# Exploring a nanobody against the arsenical resistance repressor ArsD

The target was ArsD, the arsenical resistance operon trans-acting repressor from Syntrophothermus, or possibly one domain of it.

Target sequence: MADEKVLVEVFDGKAVAIGCGCSAPCGSDEGCGADISWKEATEKLACDLSRTYGEKVEVKYVDTREKGIKAYPMIQRLAEVGYPFPIISIGGKPRLAGAIDVEQIQSMLDEVLSA

Starting nanobody, numbered sequentially along the chain: QVQLVESGGGLVQAGDSLRLSCAASGRTFSLVAAGWFRQALGKEREFVAVINWGVGSTYYTDSVKGRFTISRDNAKNTVYLQMNSLKPEDTAVYYCARAEVYDLERPGEPRLYAYWGQGTQVTVSS

Predicted complex (target, then binder):
């Protein structure tokens, strides 16, 4: 019997823009205000979840812009309805949208792993 | 950094209507959801309605479907709850809540809501 890892996927479709389109000077990390690198945030999430769950959980960052959103039909549908990136799947099922909330992700993982 | 101010509660009779309002101020740019919850005396806080701020899609608890309508005014950063055909069992303190994350399966999950109003009493007499 194989134990399956629970997969946490963080789908990004609108990252911090290349170049600066906000009112701040170009080249300033602080210049676009609340813009967030979801790739970097996903790397931190992966570290946090590894400390809590070890090998039971795997975290992947998925930039939907690389292959195009059509490669991800369910994510495309959610984005079209108006759910903001990032969209986070747990066990292949989209569960959260708008931000990476480690506490909510942990709560959902606890439910999945204890089931 | 986000302040929520509710208004519109009161004492009414069964069958009456009320409209609740909740204005948000502060750093509101990251808010993706607005919801209404209620807590009757001696009960747990329960979900009533939620609206996706961007598109305006809505989700309701079963007991209020067809009677309650959640809506928003983006320019005023205000969410509303229109409550029609009120029943004594709708008596509760109604709370406005805002979230920076939306739960795609459980949009009424209270843990998602980081910001809460102080509540407004709605009392429906028979």
């Amino acid at each position: 019997m194989a134990d399956e890892k629970v997969l946490v996927e963080v789908f990004d479709g609108k990252a911090v823009a290349i170049g600066c389109g906000c009112s701040a000077p170009c080249g300033s990390d602080e210049g676009c205000g609340a813009d967030i690198s979801w790739k970097e945030a996903t790397e931190k999430l992966a570290c946090d979840l590894s400390r809590t769950y070890g090998e039971k959980v795997e975290v992947k960052y998925v930039d939907t812009r690389e292959k195009g959103i059509k490669a991800y039909p369910m994510i495309q549908r959610l984005a079209e309805v108006g759910y903001p990136f990032p969209i986070i799947s747990i066990g292949g099922k989209p569960r959260l949208a708008g931000a990476i909330d480690v506490e909510q992700i942990q709560s959902m993982l606890d439910e999945v792993l204890s089931a | 950094q986000v302040q929520l101010v509710e208004s519109g509660g009161g004492l009414v009779q069964a069958g009456d209507s009320l409209r609740l309002s909740c204005a948000a101020s502060g750093r509101t740019f990251s808010l993706v959801a607005a919801g209404w919850f209620r807590q009757a005396l001696g009960k747990e806080r329960e979900f009533v309605a939620v609206i996706n701020w961007g598109v305006g899609s809505t989700y309701y608890t079963d007991s209020v479907k067809g009677r309650f309508t959640i809506s928003r005014d983006n320019a005023k950063n205000t969410v509303y709850l229109q409550m029609n055909s009120l029943k004594p069992e709708d008596t509760a303190v109604y709370y406005c809540a805002r979230a920076e994350v939306y739960d795609l399966e459980r949009p009424g999950e209270p843990r998602l809501y980081a910001y809460w109003g102080q509540g407004t009493q709605v009392t429906v007499s028979s």

Every structure and binding outcome described here was predicted by computation rather than measured.

## Trial 1: p.Ser57Pro

Ser57, in the nanobody's CDR2, only grazed the target's Tyr83. With proline in its place, the predicted interaction was essentially undisturbed, and the starting design remained the parent. Pro57 rested against Tyr83, and the nanobody's Tyr102 gained contact with the target's Ala97, but this extra packing apparently added little.

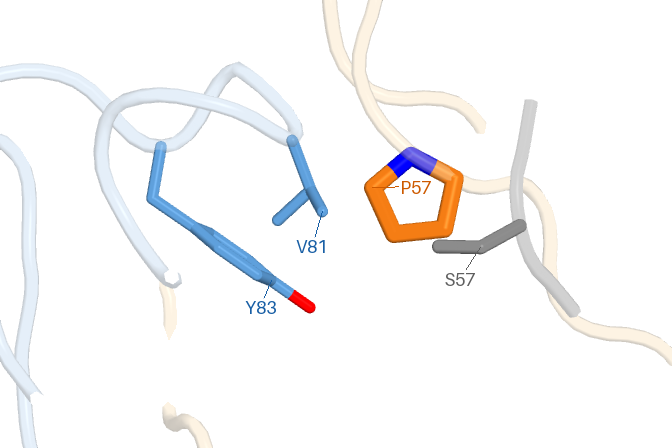
p.Ser57Pro near the target's Val81 and Tyr83, with the old side chain gray, the new one orange and target residues blue. Dashes in these pictures mark polar contacts in a single prediction; the text follows the consensus of the predictions, so the two can differ.

## Trial 2: p.Leu112Ala

Leu112, in CDR3, lay against the target's Gln104. When alanine was introduced, the computed verdict was little change, and the parent stayed. Ala112 scarcely reached Gln104, and the nanobody's Asp103 lost its packing on the target's Leu96, suggesting that neither contact was essential.

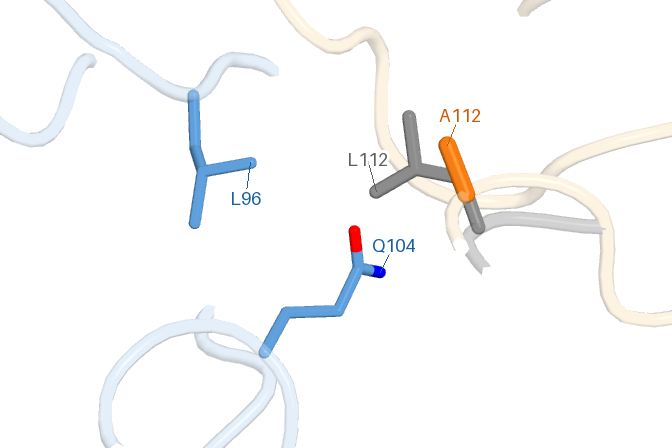
p.Leu112Ala with the target's Leu96 and Gln104.

## Trial 3: p.Phe29Trp

Phe29, in CDR1, brushed the target's Ala34. The tryptophan variant was predicted to bind about as strongly as the parent and was not kept. Trp29 skimmed the target's Gly31 instead, while the nanobody's Leu104 lost contact with the target's Pro94. The larger ring seemingly found nothing substantial to grip.

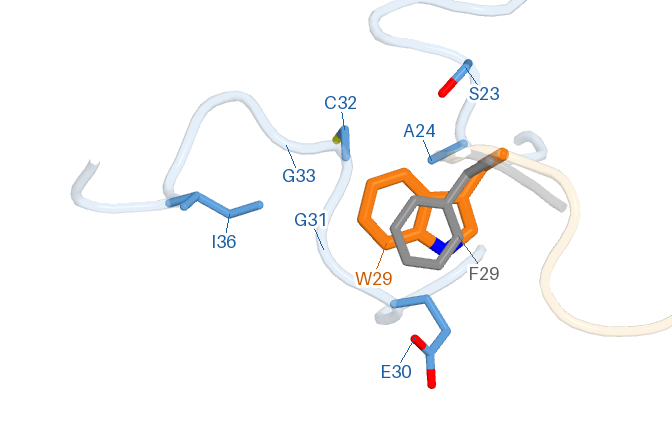
p.Phe29Trp near the target's Glu30, Gly31, Cys32 and Gly33, with the old binder laid onto the new pose.

## Trial 4: p.Tyr102Phe and p.Leu112Phe

In CDR3, Tyr102 packed against the target's Tyr83 and formed a backbone-to-backbone hydrogen bond with its Ala97, while Leu112 met its Gln104. The two phenylalanines undermined the predicted interaction and were discarded. The variant could not be placed confidently on the target. Either the lost hydroxyl at 102 or the added bulk at 112 might have been responsible.

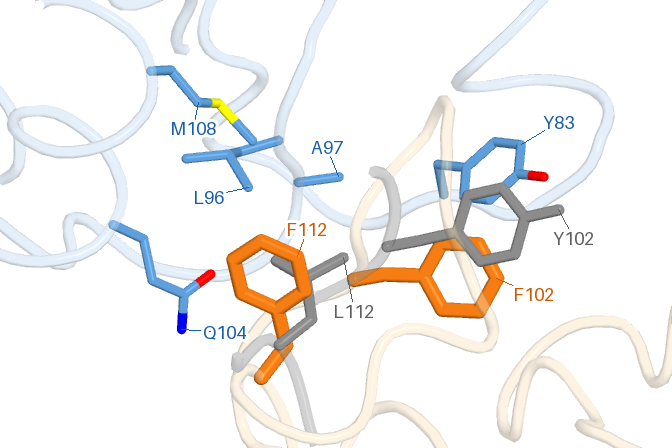
p.Tyr102Phe and p.Leu112Phe with the target's Tyr83, Ala97 and Gln104.

## Trial 5: p.Val55Asp

Val55, in CDR2, sat against the target's Val81 and Gly82. With aspartate introduced, the computed verdict was impairment, so the parent stood. No reliable pose emerged. A carboxylate is costly to strip of water, and this uncharged patch probably offered nothing in return.

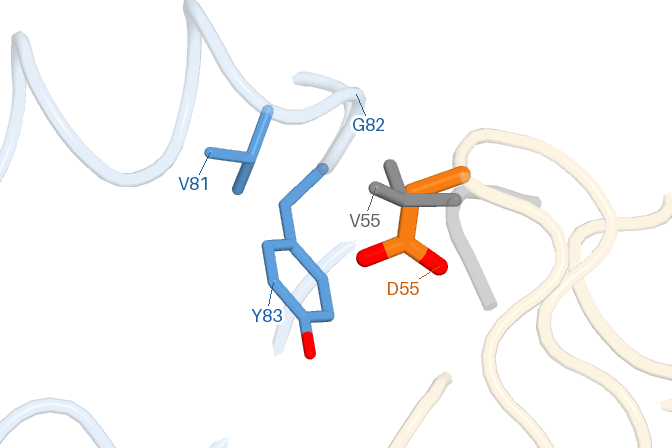
p.Val55Asp with the target's Val81, Gly82 and Tyr83.

## Trial 6: p.Glu100Asp

Glu100, in CDR3, made only glancing contact with the target's Ala97, Gly98 and Ala99. Modelled binding of the aspartate variant roughly matched that of the parent, which was retained. Asp100 stayed just as peripheral, although the nanobody's Leu104 slipped off the target's Pro94. Shortening an acid with no salt-bridge partner evidently mattered little.

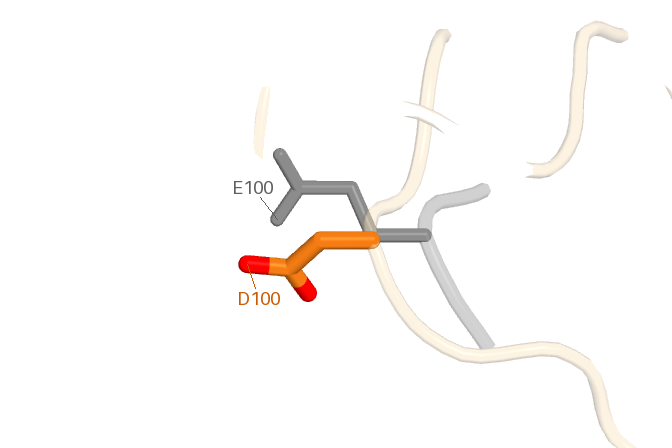
p.Glu100Asp, with no target residue close enough to be drawn.

## Trial 7: p.Leu104Pro and p.Arg106Lys

Leu104, in CDR3, nestled among the target's Leu78, Tyr83, Pro94, Arg95 and Leu96, its backbone hydrogen-bonded to that of Arg95. The nanobody's Arg106 formed a salt bridge with the target's Glu111, close to the like charge of Arg95. Together, the substitutions severely undermined the predicted interaction and were dropped. The resulting pose was uncertain. Proline was the likelier cause, since it lacks the amide hydrogen used in backbone pairing, but it was not tested alone.

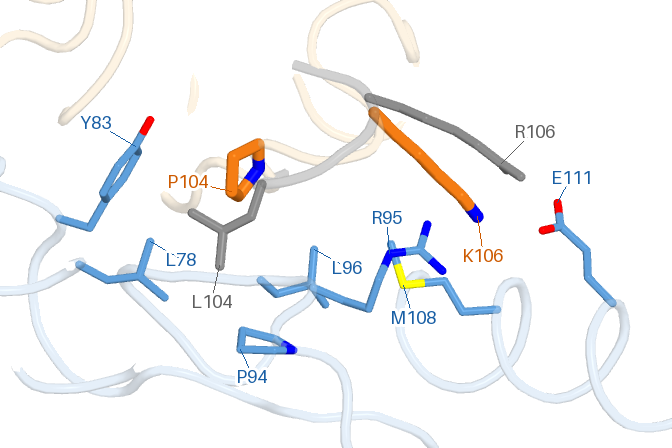
p.Leu104Pro and p.Arg106Lys near the target's Tyr83, Arg95 and Glu111, with the variant laid onto the earlier design's pose.

## Trial 8: p.Leu104Phe

The nanobody's Leu104 occupied the largely hydrophobic pocket around the target's Leu78, Tyr83 and Pro94. When phenylalanine was introduced, the computed verdict was improvement, and the variant became the parent.

Phe104 kept all the leucine's contacts, including the backbone bond to Arg95, and also reached the target's Ala97. The nanobody's Asp103 and Arg111 both gained hydrogen bonds to the target's Gln104. The broad ring probably filled the pocket more completely and settled the surrounding loop.

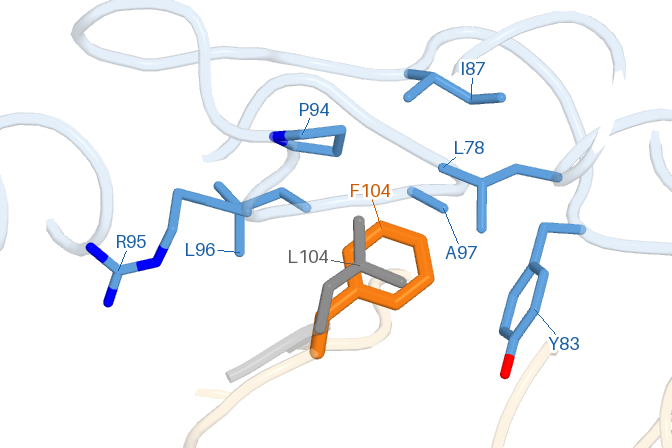
p.Leu104Phe among the target's Leu78, Tyr83, Pro94, Arg95, Leu96 and Ala97.

## Trial 9: p.Glu109Leu

Glu109, in CDR3, lightly touched the target's Gln104. The leucine variant was predicted to bind more strongly than the parent and replaced it. Leu109 touched Gln104 just as lightly, so the contacts did not explain the gain. An effect on the loop's own shape was one possibility.

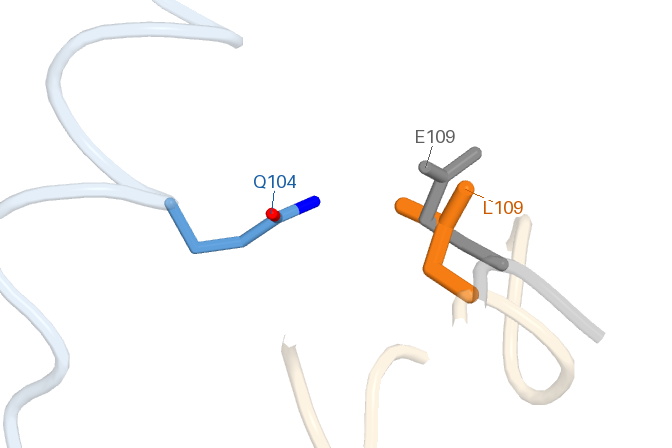
p.Glu109Leu with the target's Gln104.

## Trial 10: p.Val101Thr and p.Phe104Asp

In CDR3, Val101 leaned on the target's Leu96 and Asp101, while Phe104 filled the pocket. These two polar replacements greatly weakened the predicted interaction and were rejected. The model found no dependable arrangement for the complex. Burying a charge among hydrophobic side chains was a plausible cause, though the threonine may have contributed.

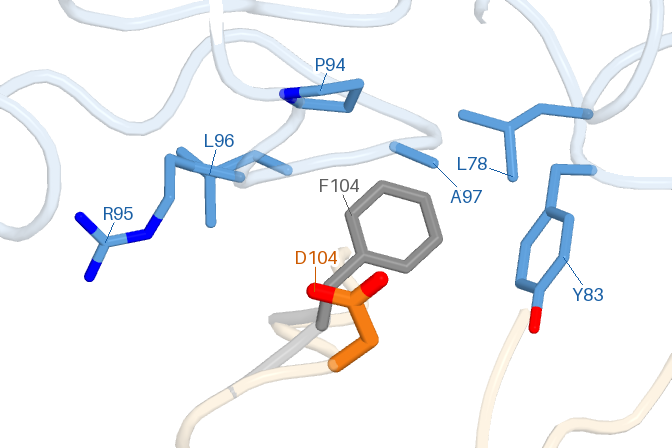
p.Phe104Asp near the target's Leu78, Tyr83 and Leu96, with the variant laid onto the earlier design's pose.

## Trial 11: p.Leu109Ser

The nanobody's Leu109 had only marginal contact with the target's Gln104. With serine introduced, the computed verdict was severe impairment, and leucine stayed. Ser109 made no consistent contact with the target, but so small a loss hardly explained the result. Leucine had now outperformed both a charged and a small polar residue, perhaps because its nonpolar bulk supported CDR3.

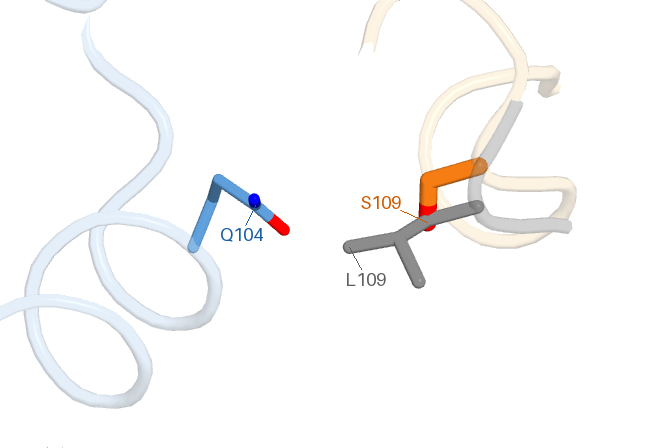
p.Leu109Ser with the target's Gln104.

## Trial 12: p.Asn52Tyr and p.Val101Phe

Asn52, in CDR2, packed against the target's Tyr83, and Val101, in CDR3, against its Leu96 and Asp101. The doubly aromatic variant was predicted to bind far less strongly than the parent and was set aside. Its position on the target was unresolved. One or both rings may have been too large for sites that compact residues already occupied.

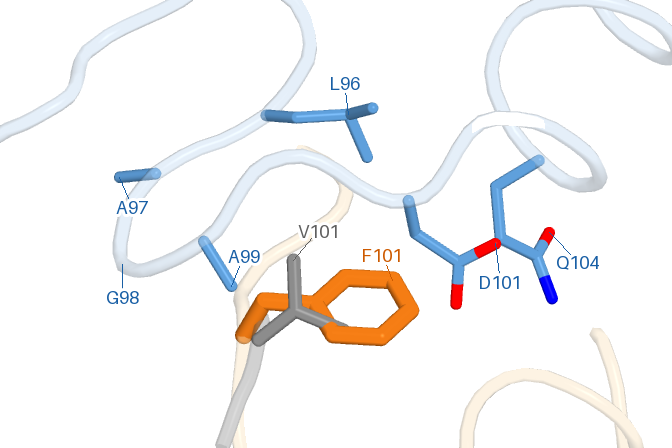
p.Val101Phe with the target's Leu96, Ala99 and Asp101.

## Trial 13: p.Phe29Ser and p.Arg106Lys

In this parent, the nanobody's Phe29 rested on the target's Cys32 and Gly33, and its Arg106 paired with the target's Glu111 near Arg95. The substitutions left the predicted interaction about the same and were not carried forward.

Ser29 had no lasting target contact, suggesting that the ring was dispensable. Lys106 preserved the salt bridge without sitting close to Arg95. This tolerance of lysine also pointed to proline as the main problem in trial 7.

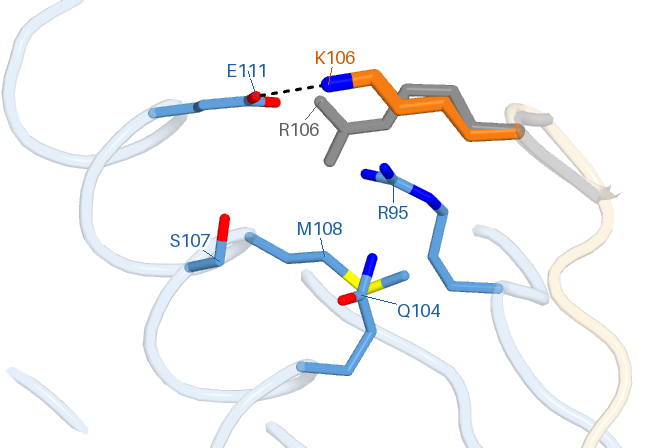
p.Arg106Lys with the target's Arg95 and Glu111.

## Trial 14: p.Phe104Val

The nanobody's Phe104 spanned the target's pocket from Leu78 to Ala97. When valine was introduced, the computed verdict was a large impairment, so phenylalanine remained.

Val104 kept the backbone bond and still touched the target's Tyr83, Pro94 and Arg95, but no longer packed on Leu78, Leu96 or Ala97. The nanobody's Asn52 lost its packing on Tyr83, and its Asp103 lost the hydrogen bond to the target's Gln104, although its Arg111 gained a backbone hydrogen bond there. Being hydrophobic was apparently not enough without the size to fill the pocket.

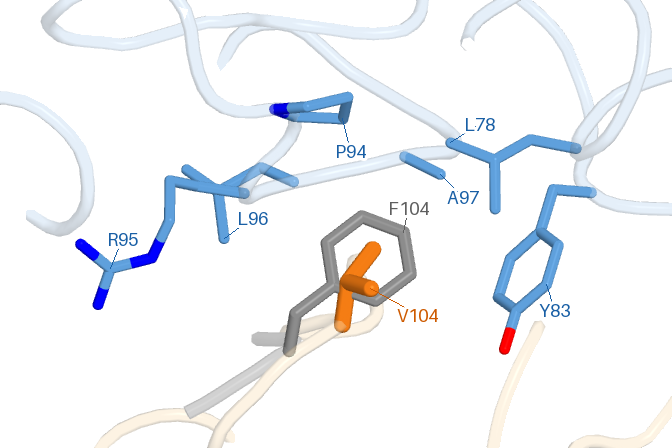
p.Phe104Val among the target's Leu78, Tyr83, Pro94, Arg95, Leu96 and Ala97.

## Trial 15: p.Gly54Asn and p.Glu100Pro

Gly54, in CDR2, had no regular contact with the target, and Glu100, in CDR3, skirted its Ala97, Gly98 and Ala99. The variant was predicted to bind more strongly and became the parent. Asn54 now packed on the target's Pro84, while Pro100 remained as peripheral as the glutamate. The new contact, a stiffer CDR3 or both could have helped, since neither substitution was tried alone.

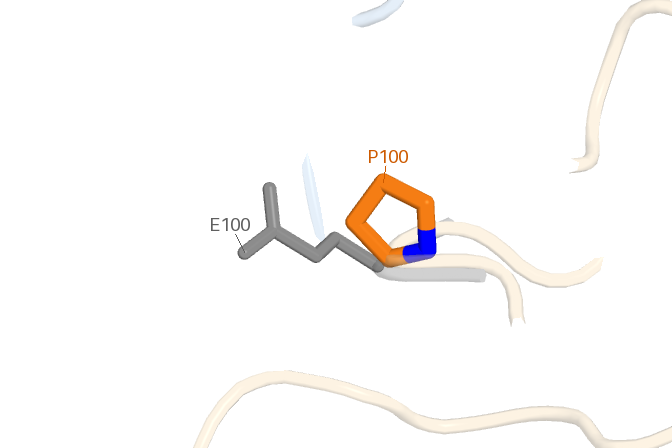
p.Glu100Pro, with no target residue near enough to be drawn.

## Trial 16: p.Glu105Asp

Glu105, in CDR3, formed salt bridges with the target's Lys93 and Arg95 and packed along Arg95. Shortening it to aspartate left the predicted interaction largely undisturbed, and the parent was kept.

Asp105 held the salt bridges but lost the packing, so charge seemed to matter more than length. The nanobody's Arg111 also traded its hydrogen bond to the target's Ser107 for salt bridges with Asp101 and Glu103 and packing on Gln104.

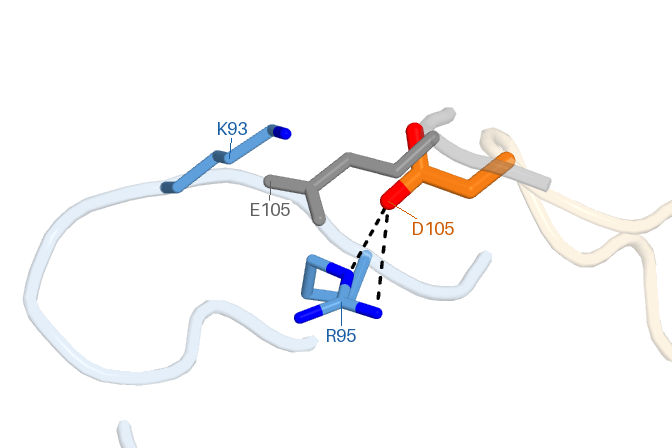
p.Glu105Asp with the target's Lys93 and Arg95.

## Trial 17: p.Asp103Trp and p.Phe104Tyr

In CDR3, Asp103 packed on the target's Leu96 and hydrogen-bonded to its Gln104, beside the pocket-filling Phe104. With both substitutions introduced, the computed verdict was severe impairment, and the parent stood. No trustworthy pose was obtained. Tryptophan may have crowded the interface, or tyrosine may have buried an unpaired hydroxyl, and the trial could not distinguish the two.

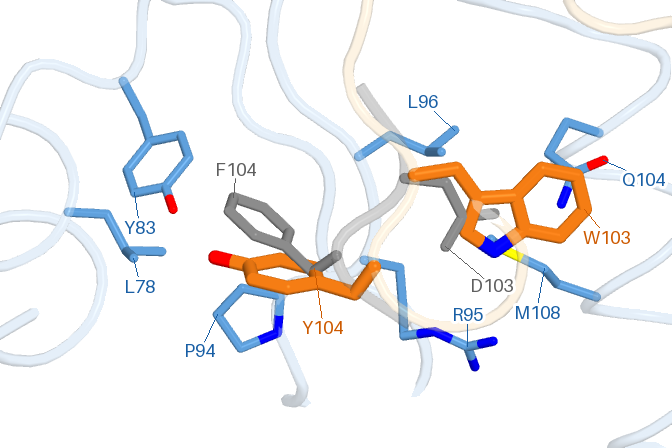
p.Asp103Trp and p.Phe104Tyr near the target's Tyr83, Leu96 and Gln104, with the variant laid onto the earlier design's pose.

## What ArsD wants from a binder

The best design came from trial 15 and carried p.Gly54Asn, p.Glu100Pro, p.Leu104Phe and p.Glu109Leu. It was predicted to bind far better than the starting nanobody, with a confidently modelled interface.

Final sequence: QVQLVESGGGLVQAGDSLRLSCAASGRTFSLVAAGWFRQALGKEREFVAVINWNVGSTYYTDSVKGRFTISRDNAKNTVYLQMNSLKPEDTAVYYCARAPVYDFERPGLPRLYAYWGQGTQVTVSS

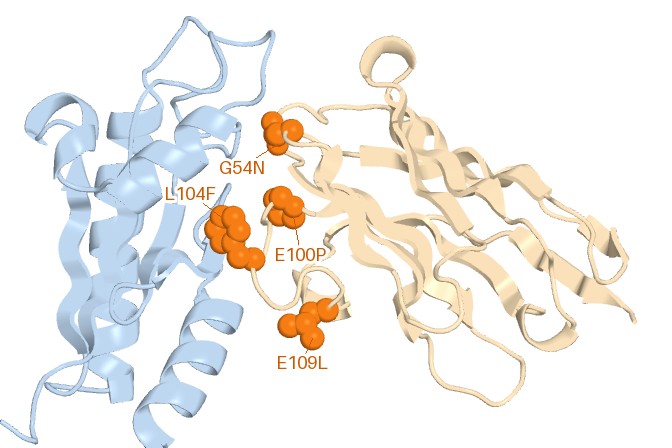
The whole final complex, with the target pale blue, the binder pale orange and side chains that differ from the start as orange spheres.

The predictions favored an interface centered on CDR3, with binder positions 102 and 104 pairing through their backbones with the target's Ala97 and Arg95. Position 104 needed a large hydrophobic side chain for the pocket around the target's Leu78, Tyr83, Pro94 and Leu96. Phenylalanine did better than leucine, and valine far worse.

Around that anchor, the models favored keeping an acid at binder position 105 for the target's Lys93 and Arg95, a base at 106 for its Glu111, and Asp103 and Arg111 as hydrogen-bond partners for its Gln104. The binder's Val32, Asn52, Asn54, Val55 and Tyr102 covered the target loop from Gly82 to Pro84. Leucine was preferred at binder position 109 despite its scant contact, and Pro100 was supported only alongside Asn54. Positions 29 and 57 tolerated the changes tried.

The predictions argued against aspartate at binder position 55, valine at 104 and serine at 109. On the weaker evidence of paired substitutions, they also discouraged proline, aspartate or tyrosine at 104, threonine at 101, phenylalanine at 102, and aromatic bulk at 52, 101, 103 or 112.